# Designing a minibinder for a DinB family protein

The target was a DinB family protein from a Gemmatimonadales bacterium.

Target sequence: MHPELDHHARLLRYDAWANAEAVSSLGRGTPSAQALRWMGHIVGSELLWISRLTEEPPRLAVWPELDVEAAAARVDELARAWPSYLSGVGAEDLGDGVAYRNSLGEFWTSTVGDILTHVVIHSAYHRGQIAAAVRSAGGEPAYTDFIHAARRDLIE

Starting binder: GLDFNKKLSEAEINRLANYVLEKLTPEQKIEVRDILKSGTMSKKELFKMIMEQAGITDYDDNGEYFDSIVDTFIDMLYDTLVIYPDE

Predicted structure:
Amino acid sequence: MHPELDHHARLLRYDAWANAEAVSSLGRGTPSAQALRWMGHIVGSELLWISRLTEEPPRLAVWPELDVEAAAARVDELARAWPSYLSGVGAEDLGDGVAYRNSLGEFWTSTVGDILTHVVIHSAYHRGQIAAAVRSAGGEPAYTDFIHAARRDLIE
Amino acid sequence: GLDFNKKLSEAEINRLANYVLEKLTPEQKIEVRDILKSGTMSKKELFKMIMEQAGITDYDDNGEYFDSIVDTFIDMLYDTLVIYPDE
């Protein structure tokens, strides 16, 4: 087992846990429309990155209209999809280029490894916005710091 | 037909934004991105330009909720084309 691939797999398990906590925080009341929109973007963008990595059509718009229940279902789907994708990936594949078009239609190529890293960082970025929106609405945001999850054995 | 005498939900405005973005060419999206960044065009005029580019002409631009729908629509395009175009 390669340490670099194991690290990516661990970060994606963290991502799945953190997204589940974030969507759960939206279900404890009337969610902020903006928080729900960012949660939809997290799951839409992750499904888009899987479609680029597997060369399959996107399953969802990158800014989808989801209620909390639908967003939670997509979080569950992704928690299964990332381990499934990684089971077919070797460490030698992490340097492979993946071609795609962004939302402007511009062509880019990124490595598999950079895409896996991006997914985790991008989701954390938007979870910060979700937490702020939940707090502003009077709710309790999810506590999704990586080091919190790691030292409490929540990633596994 | 869009009826801007009715309040649209954010979900309905988001569907309109997604539909419009699917119709625009990459060159048109880049033009819209540049106008959004420069602020050289009012939100209403930019909205009308975008609708024309997407082939949508059957809407009421003097409806009660037109201004608020335009504001929300333009904010959504700003997210997609300016802040987060790479997903």

All structures and binding changes described here were computed by a structure prediction model, and none was measured.

## Trial 1: D79G

The binder's D79, in helix 4, formed a salt bridge with target R37 and rested against target W63. Replacing it with glycine sharply decreased predicted affinity, and the model could no longer place the binder with confidence. Glycine has no side chain to pair with arginine and also tends to destabilize helices, so either effect could have contributed. The starting design remained the incumbent, the best design so far.

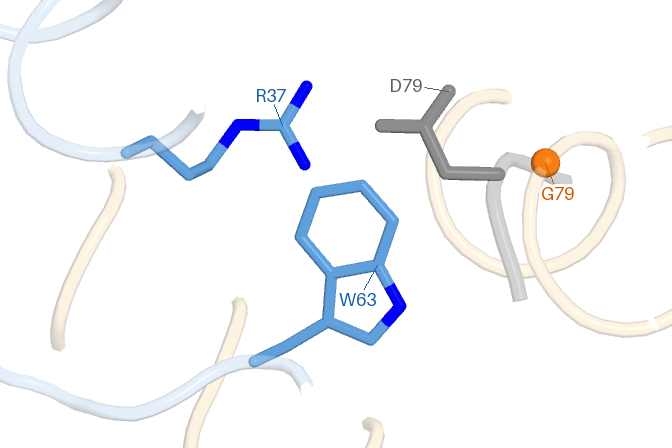
D79G near target R37 and W63, with the old side chain in gray, the new residue in orange and target residues in blue. Each close-up shows one of several predicted models, with close polar atoms joined by dashes; the text counts only contacts that most of the models share.

## Trial 2: K7P

The binder's K7 lay in a loop and had no lasting contact with the target. Proline there was predicted to be neutral and was not kept. It made no steady contact either, and the loop apparently tolerated its rigidity.

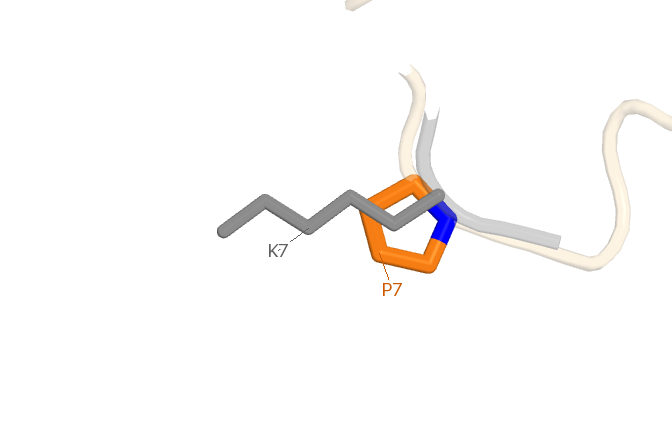
K7P, with no target residue near enough to be drawn.

## Trial 3: N14I/K29V

In binder helix 1, N14 hydrogen-bonded to target E65 and the backbone of target W63. In helix 2, K29 bonded to the backbone of target S103 and leaned on target L104. With both changed, predicted binding was far weaker, and the pair was discarded. No reliable complex emerged. Isoleucine and valine cannot form side-chain hydrogen bonds, a plausible cause, though the loss could not be assigned to either alone.

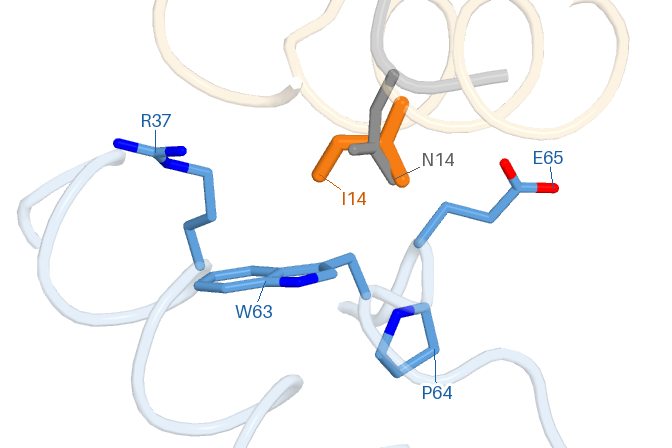
N14I beside target R37, W63, P64 and E65.

## Trial 4: R15Y/D86E

Binder R15, in helix 1, lay against target E65. In the binder's C-terminal tail, D86 hydrogen-bonded to target N102 and sat near the similarly charged target E106. The predicted effect of these changes was negative, so the incumbent stood.

Y15 still touched E65 and added a backbone hydrogen bond to it, while E86 kept the N102 bond and stayed near E106. Removing a positive charge beside E65 may have been costly, but neither change was tested alone.

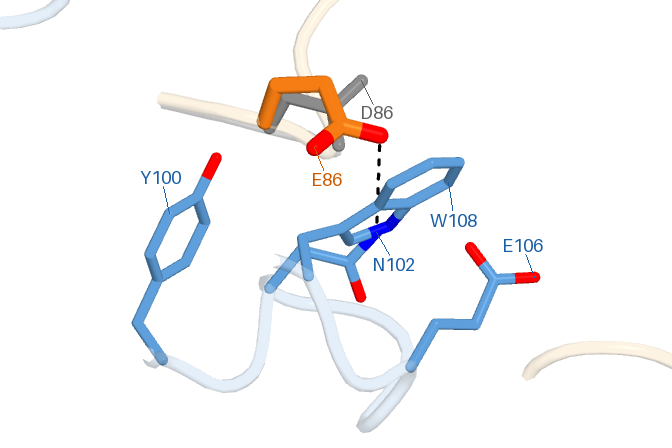
D86E among target Y100, N102, E106 and W108.

## Trial 5: A11T/E87W

Binder A11, in helix 1, touched target E65. E87, the binder's last residue, formed a salt bridge with target R52, hydrogen-bonded to target S103 and fitted against target L48, V62 and N102. Its backbone bonded to target W49, H118 and H122. Predicted affinity decreased, and neither change was retained.

T11 still touched E65. W87 kept those backbone bonds and lay against R52, V62 and S103, without the salt bridge. Its large ring may have crowded the site, although T11 could share responsibility.

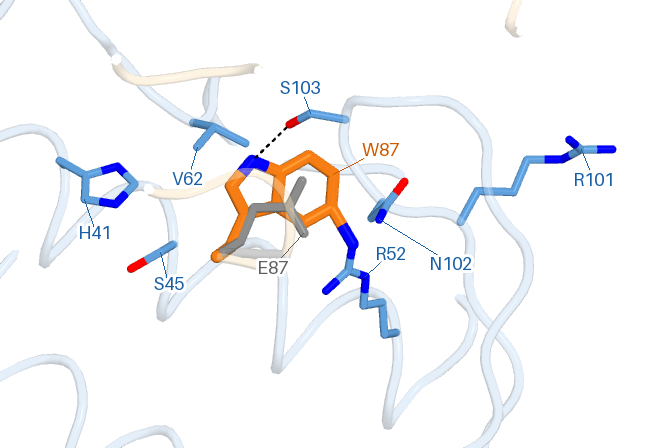
E87W with target H41, S45, R52, V62 and R101 to S103.

## Trial 6: E10D/E87G

Binder E10, in helix 1, rested on target A33, while E87 made the extensive contacts just described. This pair was predicted to be beneficial and became the incumbent.

D10 stayed on A33. G87 gave up all the side-chain contacts and the H122 bond, but its backbone still bonded to target W49 and H118. Nearby, the backbones of binder P85 and D86 gained hydrogen bonds to target S103 and R52, respectively. Glycine may have let the tail settle more comfortably, though its contribution was not separated from D10's. Evidently the R52 salt bridge was dispensable.

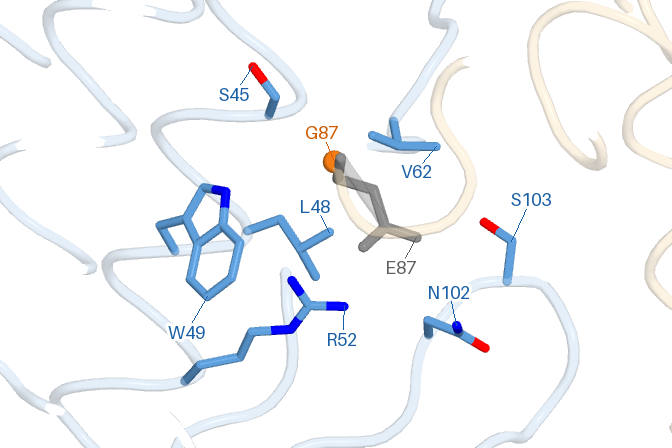
E87G with target S45, L48, W49, R52, V62, N102 and S103.

## Trial 7: Y84H

Binder Y84, in the tail, nestled against target W63, Y125 and H126 and hydrogen-bonded to target Q129. With histidine in its place, predicted binding was weaker, and tyrosine stayed.

H84 touched the same aromatic residues but bonded to H126 instead of Q129. The smaller ring probably filled the pocket less well and could not reach as far as the tyrosine hydroxyl.

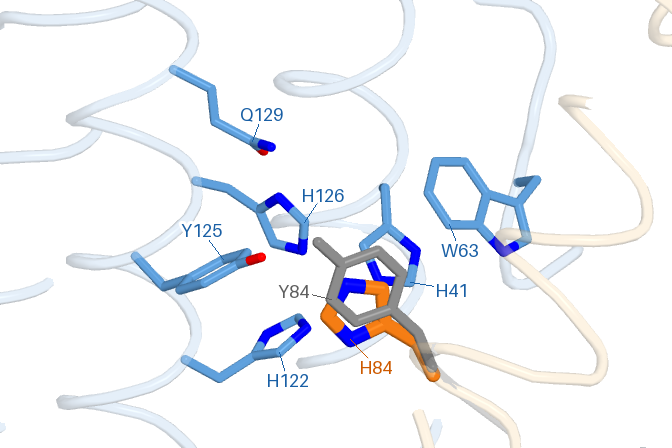
Y84H surrounded by target H41, W63, H122, Y125, H126 and Q129.

## Trial 8: N14Q/T80D

In the incumbent, binder N14 bonded to the backbone of target W63 and touched target E65. Binder T80, in helix 4, both contacted and hydrogen-bonded to W63. Predicted affinity increased, and both changes were carried forward.

Q14 now hydrogen-bonded to target R37 and lay against W63, presumably helped by its extra length. D80 still touched W63 but directed its hydrogen bonds to target S103. Either rearrangement could have supplied the gain.

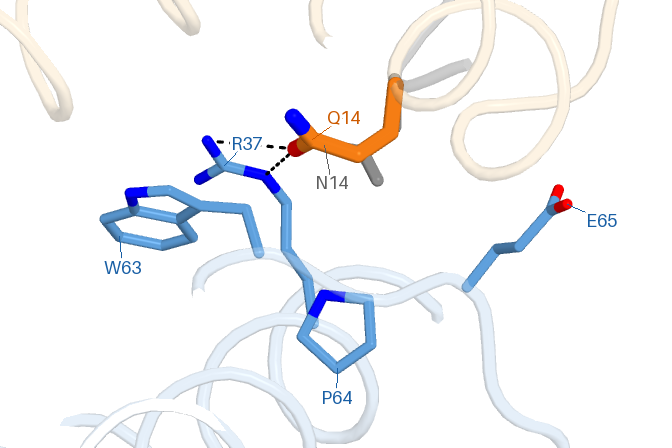
N14Q beside target R37, W63, P64 and E65.

## Trial 9: A11P/D79T

Binder A11 now only grazed target E65, and binder D79 still paired with target R37 and contacted target W63. The changes were predicted to be strongly deleterious and were dropped.

P11 rested on E65 and T79 on W63, but the salt bridge was gone, as was the backbone bond from binder D80 to target S103. As with D79G, losing the charge opposite R37 was a likely cause. Proline may also have disturbed helix 1.

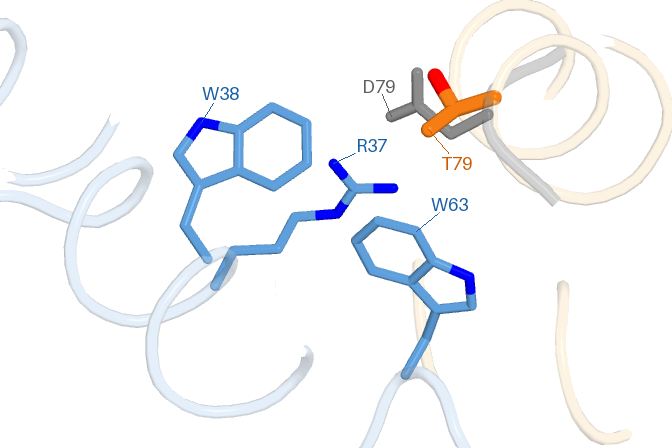
D79T near target R37, W38 and W63.

## Trial 10: P26E/Y84A

Binder P26, in helix 2, brushed target L104 and G105. Binder Y84 sat against target W38, W63, Y125 and H126, with hydrogen bonds to target Y125 and Q129. Predicted affinity fell steeply, leaving the incumbent in place.

E26 gained a salt bridge with target R101, but A84 scarcely reached the pocket walls. Given the decline with Y84H alone, emptying this pocket was probably the main cost, and the new salt bridge did not make up for it.

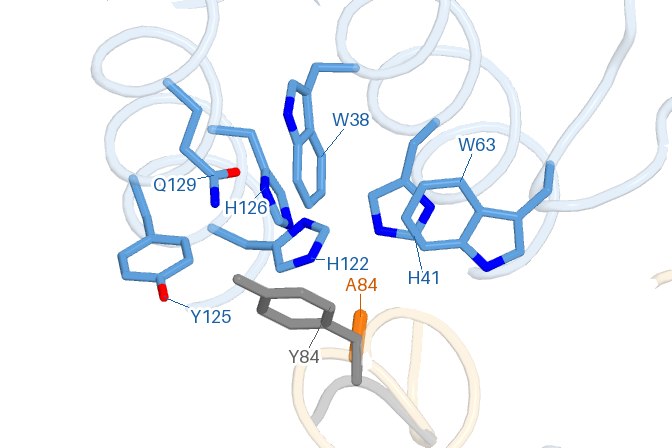
Y84A with target W38, H41, W63, H122, Y125, H126 and Q129.

## Trial 11: Q53E/D80T

Binder Q53, in helix 3, had no persistent target contact, while binder D80 touched target W63 and bonded to target S103. Predicted binding was essentially unchanged, so the incumbent kept Q53 and D80.

E53 also stayed clear of the target, and the restored T80 traded the S103 bonds for one to W63. Threonine and aspartate thus seemed about equally suitable, which suggested that N14Q had supplied most of the gain in trial 8.

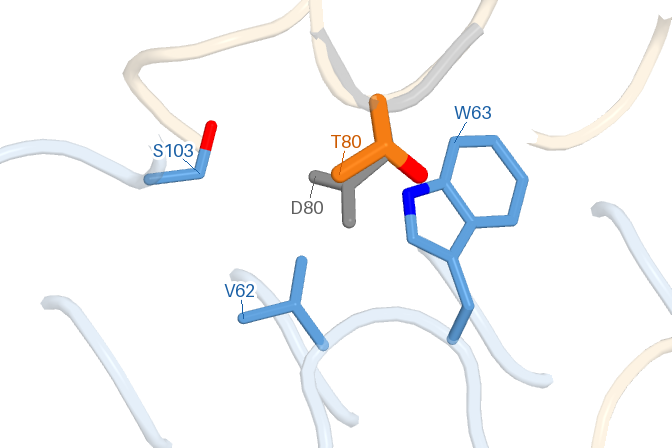
D80T beside target V62, W63 and S103.

## Trial 12: N18Y/D79E

Binder N18, in helix 1, hydrogen-bonded to the backbone of target W63, and binder D79 held its salt bridge with target R37. The predicted effect was strongly negative, and the pair was set aside.

Y18 lost the hydrogen bond and made only glancing contact with target V62 and W63. E79 kept the salt bridge and touched target W38 and W63, while binder D80 lost a bond to target S103. Preserving the charge was therefore not enough in this pair. The longer acid may have shifted helix 4, or the loss of N18 may have dominated.

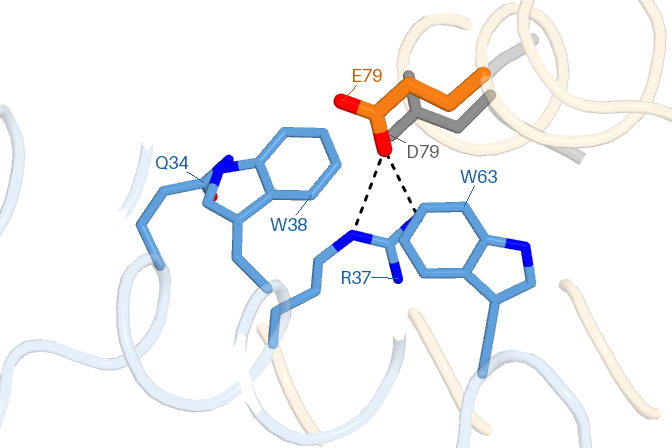
D79E with target Q34, R37, W38 and W63.

## Trial 13: P85I/G87H

Binder P85 lay on target L104 and bonded through its backbone to target S103. The backbone of binder G87 bonded to target S45, W49 and H118. Predicted binding became much weaker, and the changes were rejected.

The binder's placement was too uncertain for contacts to be read. Isoleucine may have loosened a shape that proline had held, and histidine, like tryptophan earlier, may have been too bulky at the terminus.

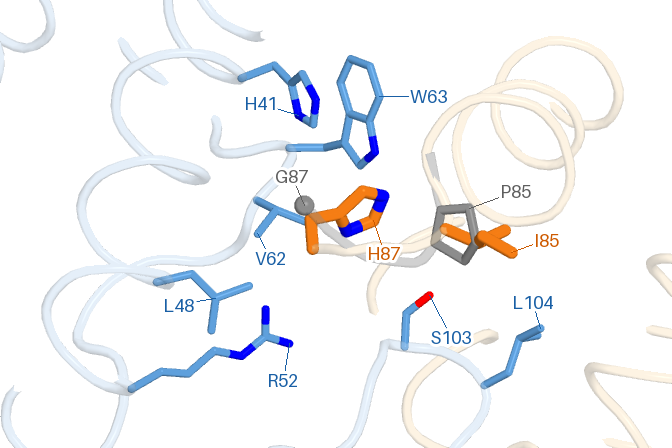
P85I/G87H with target H41, L48, R52, V62, W63, S103 and L104.

## Trial 14: I83L

Binder I83, at the end of helix 4, had no steady contact with the target. Leucine increased predicted affinity, and this variant became the incumbent.

L83 made no steady contact either, although binder R33, in helix 2, gained a salt bridge with target E106. Leucine suits helices better than isoleucine and may have adjusted the binder's own packing, but its contacts offered no direct explanation.

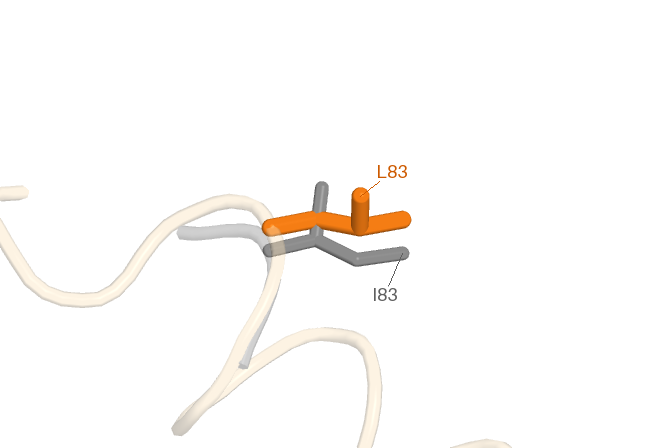
I83L, with no target residue within drawing range.

## Trial 15: F4L/D86E

Binder F4, in the N-terminal loop, made no lasting target contact. Binder D86 hydrogen-bonded to target N102 and, through its backbone, to target R52. The pair was predicted to be neutral and was not adopted.

L4 stayed off the interface. E86 kept both bonds and added packing against N102, but came close to the negative charge of target E106, so these effects may have cancelled. This tolerance hinted that R15Y had caused the decline in trial 4, although the incumbent had since changed.

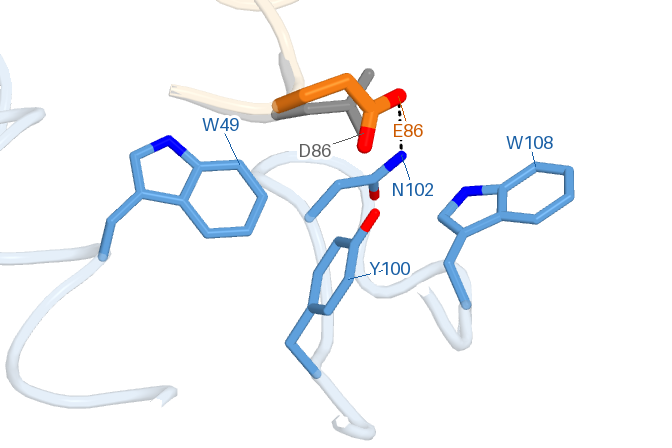
D86E among target W49, Y100, N102 and W108.

## The resulting design

The best design overall came from trial 14 and carried E10D/N14Q/T80D/I83L/E87G. Its modelled interface was confident, and its predicted binding was far stronger than that of the starting binder.

Final binder: GLDFNKKLSDAEIQRLANYVLEKLTPEQKIEVRDILKSGTMSKKELFKMIMEQAGITDYDDNGEYFDSIVDTFIDMLYDDLVLYPDG

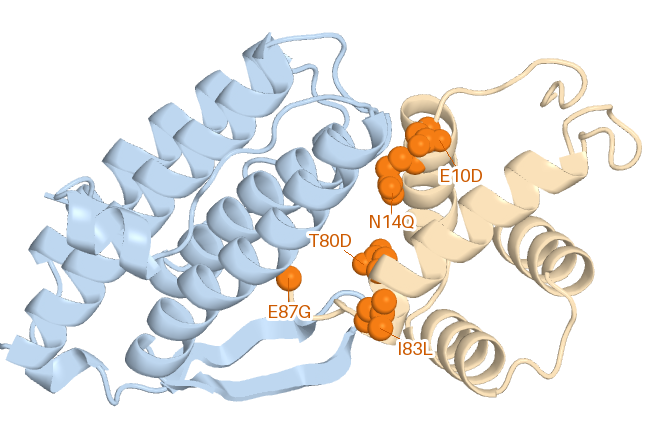
The final complex, with the target in pale blue, the binder in pale orange and side chains that differ from the start as orange spheres.

## What this target wants from a binder

The predictions favored an interface centered on binder helix 4 and the tail, with the clearest evidence at positions 79 and 84. Position 79 did best with aspartate, paired with target R37. Position 84 favored tyrosine, whose ring filled the pocket of target W38, W63, Y125 and H126 and whose hydroxyl could reach Q129. Binder position 80 accepted aspartate or threonine, and leucine was preferred at 83 despite lying off the interface.

The tail appeared to depend largely on backbone hydrogen bonds to target W49, R52, S103 and H118. The best predictions had binder proline at 85, either acid at 86 and glycine at 87.

Polar side chains were favored on the supporting helices, mostly on evidence from paired changes. Binder Q14 and N18 bonded to target R37 and the W63 backbone, respectively, and binder R15 formed a salt bridge with target E65 in the final model. Binder K29 and R33 engaged the target stretch from S103 to E106.

The predictions argued against removing the charge at binder position 79 or shrinking the ring at 84. More tentatively, they disfavored bulky rings at 87, the loss of P85, and hydrophobic or aromatic replacements at 14, 15, 18 and 29.